Engineer: The target is 5-amino-6-(5-phospho-D-ribitylamino)uracil phosphatase YigB: MHIYRSINTIKAITFDLDDTLYDNSDIVEKSEEEIVKYLQSYEGLQHLTVSELHLEKKAMLVSNPEIYHDVVVWRIETIKSLLNKAKIPSEKWSNIIDETLDTFNFWRHKMHVPQSTHALLTKLATKVPLAVITNGNVDVNKIGLSDYFQFSLRGGADGRSKPFPEIFNLAINKLAVPAGNILHVGDNLLTDVNGAINNGLLACWINIFNQDIFHLSDARCLPHIEISQLSELENLL

The starting binder is: GRRRRRRRRLQRRQRRFRRRFREYLREKGLSVADLSDEELQILLIFFQLIFIFDDDDDDSEDNREFLKNFNLDAVLAAARRS

Modelled complex:
């Protein structure tokens, strides 16, 4: 554990999900492979590739930069664009989109949450309220984590994604404690660490790959705490 | 071991990311010093989003074409809305 800044009393903890509470390696990629496989069942899409799906997602950013705040809307608009290019009749789109999203979400939630994560969350939940702030679309109910958390907030549905203030301010209001007494734990130096600090929270960077912070970011914003594994949080409370 | 190999792979990807970002700014006639902290943060977020799709190839023609057409001013204007 590295402490870079003074730490106020911690009265609540907010967590990122992906690559913080569980390993997200390859889960999104597998989910995208499966929706491409499903979409290939339609005339005009038989030769669709994951690379073409990615190209279309990037094109959505060019035409509508704000779309990244809601990854669900971003996926829907990407699917609509593919259906349009394949000349699939618009009366079929609603069903195809629903089936594609169901396929994506099935694979998106096929993950292993380590027992060490459950052990930590069990211990922390007895001491302070816990909550989730995510830019992704994982449902904590579907991965067995909902009982630990007072609430879960998602970019798009609950305001602009991290690092923007809306989602942090909503969490602060729901937790009903001063921002300077909330520790936000995440793996991303921009969206989690810089986002938390800019909104008055304490920031904990989880560095599971033992990277050197002084070589990773031009942001110049140090977290309050750097940990290499979640179990180190037990020592703060 | 396995953790050390994953760490080295991640470090190589981070170095490629930083190199590509500086090249992009140079092609736009900018450097990191020309950007406010907010502008830099937003551009890095968008650049990370682009690179999430480029797992195996630094010089993919699709990514270069996307970056040429990326509207920097529109992204920065959206970011300043608060």

Where does it sit?

Analyst: The binder's second helix lies across target L61, P65, Y68, W74, P163, F164 and L190. Its first helix reaches target D23 and F209, its third sits by target L55 and K58, and its fourth by target P65 and E66. All structures here are computed, so every effect on binding is a prediction, not a measurement.

Engineer: What do the binder mutations I42Q and F66L do?

Analyst: Predicted affinity is higher, and this mutant becomes the running best. In the second helix, Q42 keeps contact with target F164 and adds a hydrogen bond to Y68. In the third, L66 trades target V62 for L55 and A59 while staying against K58. Either the new bond or leucine's fit could be responsible.

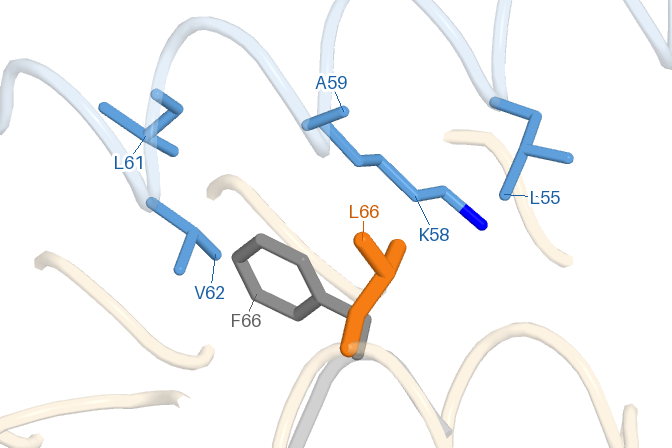
F66L beside target L55, K58 and A59, with the old side chain gray, the new one orange and target residues blue. Each close-up shows one of several predicted models, with close polar atoms joined by dashes; the discussion ignores those that don't recur across predictions.

Engineer: On that background, what about R18E, Q41I and Q42P?

Analyst: Predicted affinity is much higher, making this the running best. E18, in the first helix, hydrogen-bonds to target S217, which arginine only grazed. I41 gives up glutamine's hydrogen bond to target N194, and P42 drops the one to Y68 but stays against F164. Proline may suit this position near the start of its helix, though the contacts don't explain so large a gain.

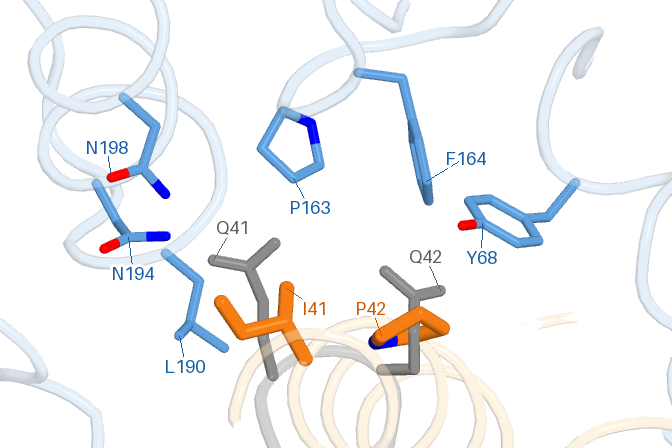
Q41I and Q42P near target Y68, P163, F164 and N194.

Engineer: How do I41V, F53A and L66Q fare?

Analyst: They give much lower predicted affinity and are dropped. The pose shifts, with V41 meeting target P163, L190 and T191. Alanine removes the binder ring that lay along target H54, K57 and K58. Q66 hydrogen-bonds to target K58 but leaves L55 and A59. The loss of nonpolar surface around that lysine is a plausible cause.

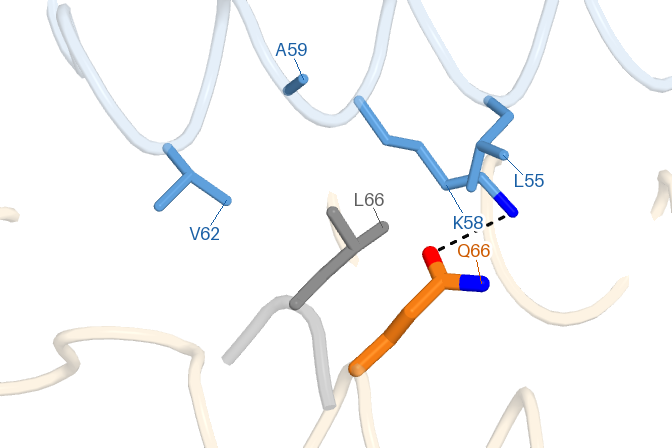
L66Q with target L55, K58, A59 and V62.

Engineer: And R6Q, L40V and F53R?

Analyst: Predicted affinity is lower, so the running best stands. Q6 touches target F209 but loses arginine's salt bridge to D23 and hydrogen bond to S25. V40 gains contact with target R220. R53 retains only target H54, and its positive charge probably sits poorly beside K57 and K58.

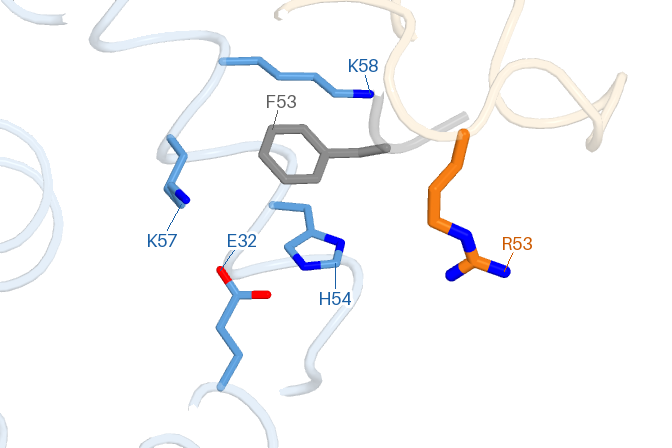
F53R near target H54, K57 and K58.

Engineer: What happens with L10Y, E18K and F46N?

Analyst: This mutant has much lower predicted affinity and is set aside. The binder adopts a different pose, with Y10 away from target F209 and K18 moved from S217 to S63 and P65. N46 loses phenylalanine's hold on target L61, V62 and P65. A small polar side chain seems a poor match for that hydrophobic patch, but the rearrangement obscures each mutation's part.

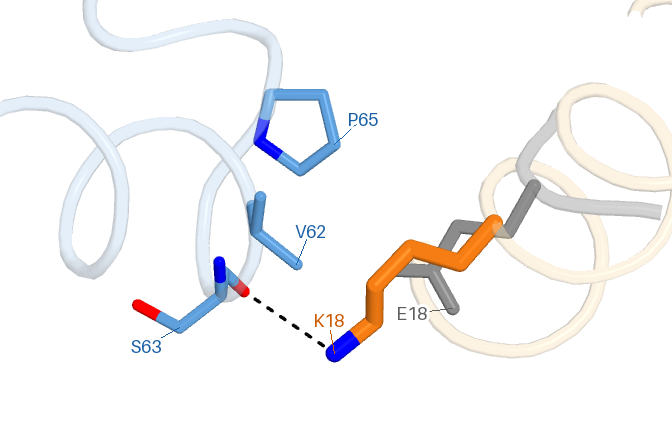
E18K near target S63 and P65, with the old binder laid onto the new pose.

Engineer: Suppose the mutations are E18L, I41F and L44E.

Analyst: Then predicted affinity is lower, and none is kept. L18 still touches target S217, without the hydrogen bond. F41 spreads over target P163, F164, L190 and N194. E44 swaps contact with target L190 for a salt bridge to R220, while binder Q48 loses its hydrogen bond to target D218. The new contacts apparently don't make up for those lost.

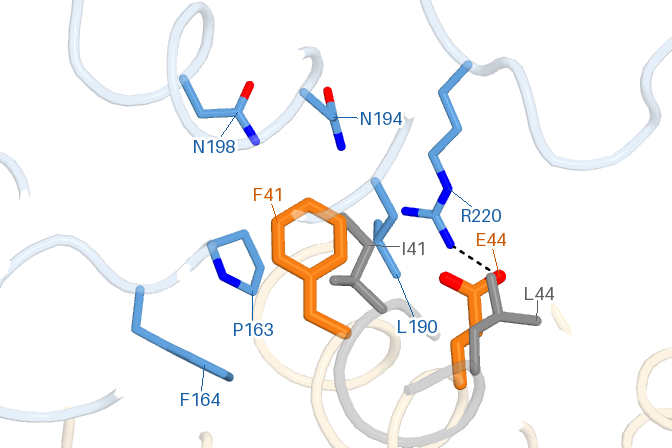
I41F and L44E among target P163, F164, L190, N194 and R220.

Engineer: What about R3F, E18K and L44M?

Analyst: Predicted affinity is higher, and all three enter the running best. F3 replaces a hydrogen bond to the backbone of target I208 with nonpolar contact against I208 and F209. Flexible M44 keeps target L190 and also reaches D218. Binder R9 gains a salt bridge to target D26 and a hydrogen bond to the S25 backbone. K18 has no lasting contact, so its bond to target S217 as glutamate looks dispensable.

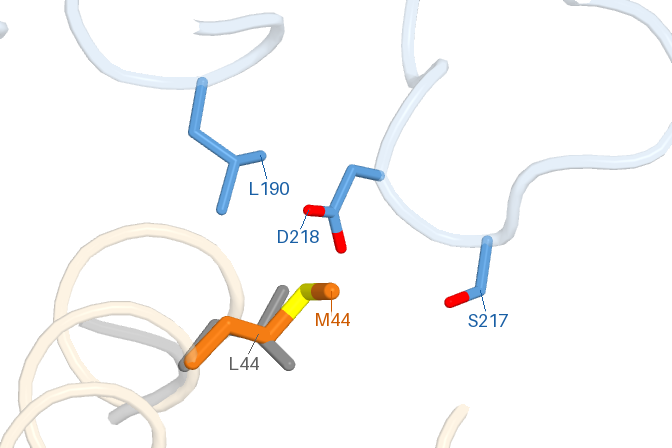
L44M beside target L190, S217 and D218.

Engineer: How does the pair I50L and L67A compare?

Analyst: Its predicted affinity is much lower, so it is discarded. L50 meets target K58 and L61 just as isoleucine did, and binder L67 only brushed target V62 to begin with. Nearby, binder F46, L66 and F70 lose target V62, L55 and P65, respectively. Altered packing between the binder's helices is possible, but the mutated residues' own contacts don't explain the drop.

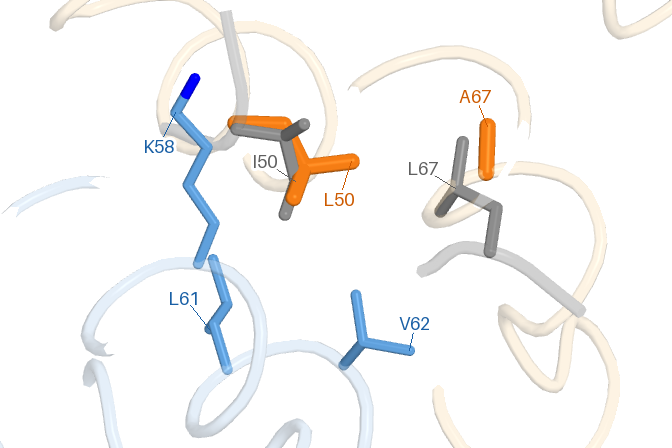
I50L with target K58, L61 and V62.

Engineer: And I41L with L66M?

Analyst: Predicted affinity is lower, leaving the running best unchanged. L41 keeps target L190 and N194 but exchanges R220 for P163. M66 retains leucine's partners and adds target V62. Both mutations are conservative, and the clearest loss is distant: binder R9 lets go of target S25 and D26.

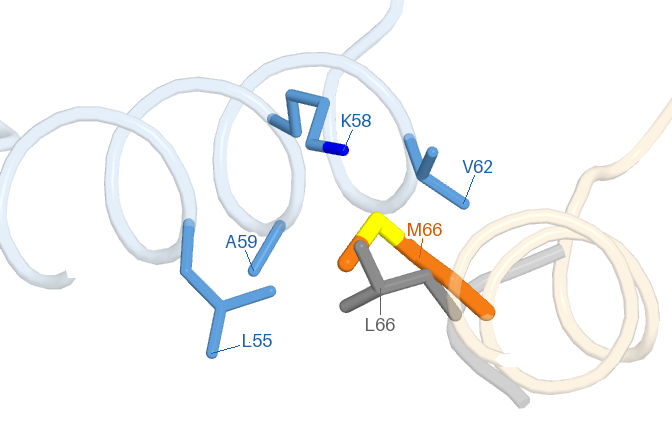
L66M against target L55, K58, A59 and V62.

Engineer: What comes of I50E, V75G and S82Q?

Analyst: Much lower predicted affinity, so they go no further. In a different pose, E50 loses target L61 and hardly reaches K58, despite their opposite charges. G75, in the fourth helix, has no side chain to cover target P65, and the terminal Q82 moves from target F164 to E66. Stripping away these hydrophobic contacts may unseat the binder, and glycine also tends to weaken helices.

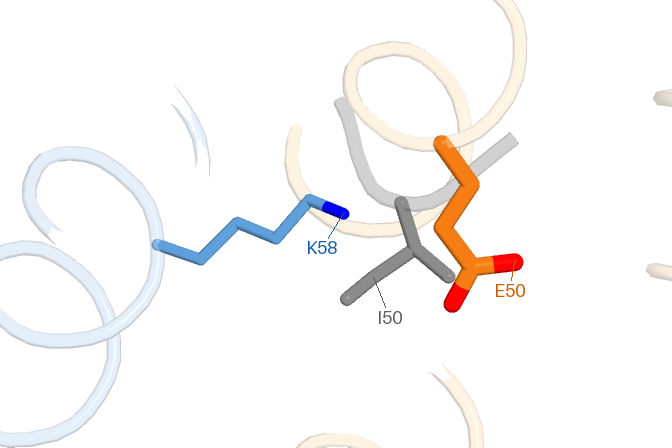
I50E near target K58, with the old binder laid onto the new pose.

Engineer: Now take L10Q, L40Q and I45K.

Analyst: Predicted affinity is again much lower, and the running best stays. Q10 remains against target F209, and Q40 gains a hydrogen bond to R220. Binder I45 nestled among target Y68, P163, L190 and T191, whereas K45 keeps only T191. That largely nonpolar pocket probably disfavors a charge. The first helix also loses some of its hold on target D23 and S25.

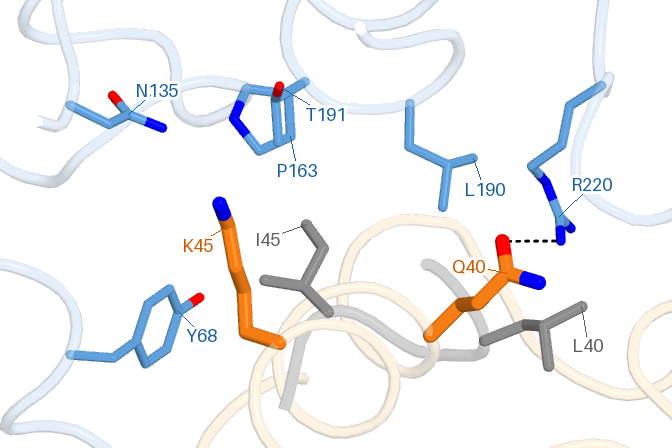
I45K and L40Q with target Y68, P163, L190, T191 and R220.

Engineer: Where do P42V, M44E and F46W land?

Analyst: Far lower in predicted affinity, so they aren't retained. V42 still meets target F164, and E44 keeps methionine's partners while adding a salt bridge to target R220. W46 leaves target V62, gains Y68 and F164, and hydrogen-bonds to the P65 backbone. Yet binder R9 loses target S25 and D26. The larger ring or the missing proline may change how the binder sits, but neither is isolated.

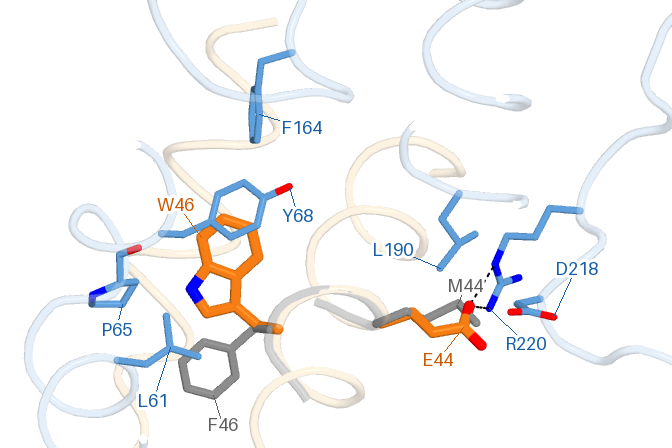
F46W and M44E near target L61, P65, Y68, L190 and R220.

Engineer: What about F17W, L40W and I41T?

Analyst: Predicted affinity is lower, and the mutant is passed over. W17, like phenylalanine, only skims target D218. W40 covers target L190, D218 and R220, while T41 keeps L190, gains P163 and loses N194 and R220. Binder R6 and R9 shed contacts, so added bulk on the second helix may come at the first helix's expense.

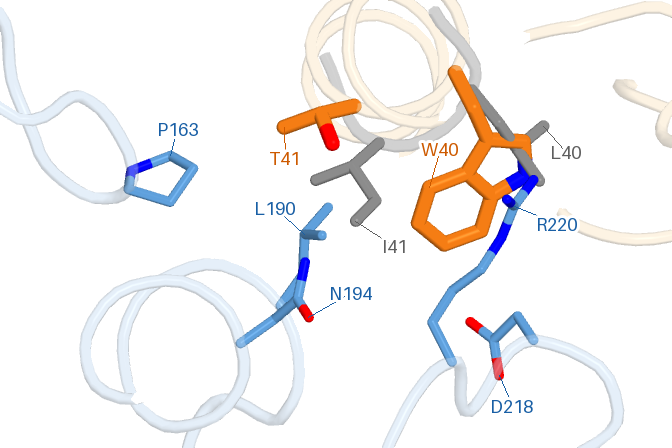
I41T and L40W beside target P163, L190, N194, D218 and R220.

Engineer: And L49P with L66F?

Analyst: That pair makes predicted affinity much lower and is rejected. P49 loses leucine's contacts with target Y68 and W74, and a proline well inside a helix is likely to distort it. F66, the starting residue restored, touches only target K58. The pose shifts, pulling binder F3 off target I208 and F209.

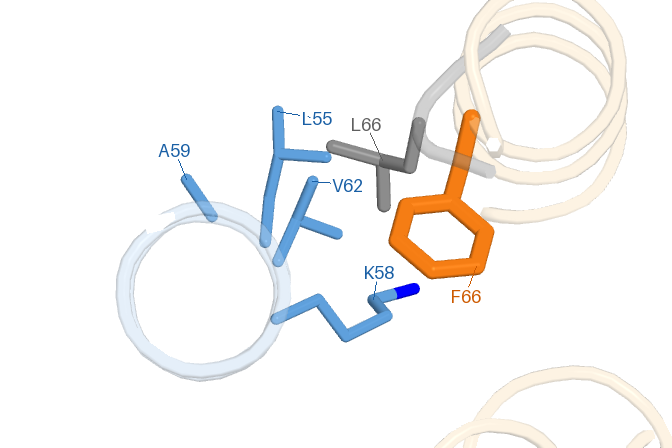
L66F near target L55, K58, A59 and V62.

Engineer: What do F3M and R7M do?

Analyst: Predicted affinity is about the same, so the running best is kept. M3 loses target I208 but holds F209, and M7 lies against F209 as arginine did. That target ring seems to accept several kinds of side chain.

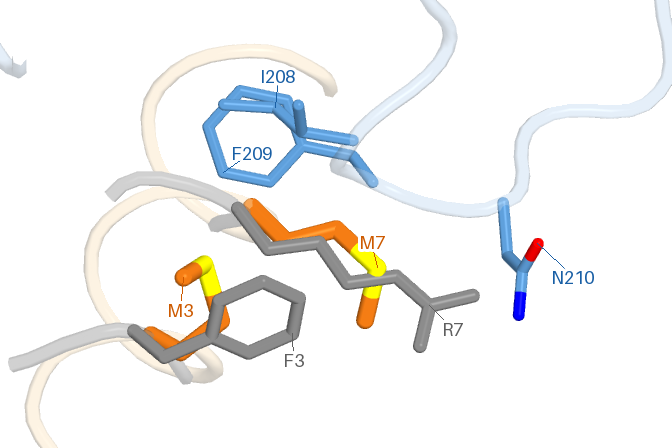
F3M and R7M beside target I208 and F209.

Engineer: Which design is best overall?

Analyst: The one carrying R3F, R18K, Q41I, I42P, L44M and F66L. Its predicted affinity is much higher than the starting binder's, and its interface is modeled with confidence: GRFRRRRRRLQRRQRRFKRRFREYLREKGLSVADLSDEELIPLMIFFQLIFIFDDDDDDSEDNRELLKNFNLDAVLAAARRS

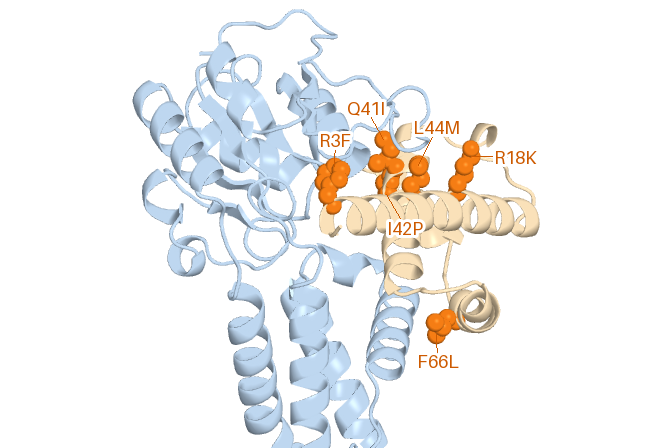
The final complex, with the target pale blue, the binder pale orange and side chains that differ from the start as orange spheres.

Engineer: So what does this target want from a binder?

Analyst: The predictions favor a hydrophobic second helix, though grouped mutations leave individual roles uncertain. Binder I45 fills the pocket by target Y68, P163 and L190, F46 covers target L61, V62 and P65, and L49 meets target Y68 and W74. Binder I50, F53 and L66 surround target K58, while I41, P42 and M44 line the region around target F164 and L190.

At the edges, they favor binder arginines at 6 and 9 facing target D23 and D26, and phenylalanine or methionine at 3 against target F209. They disfavor polar or charged replacements on the hydrophobic face, glutamate at 44 despite its salt bridge, and proline at 49. Extra bulk and even conservative swaps also accompany lower predicted affinity, so a new local contact is best judged by whether the rest of the interface stays in place.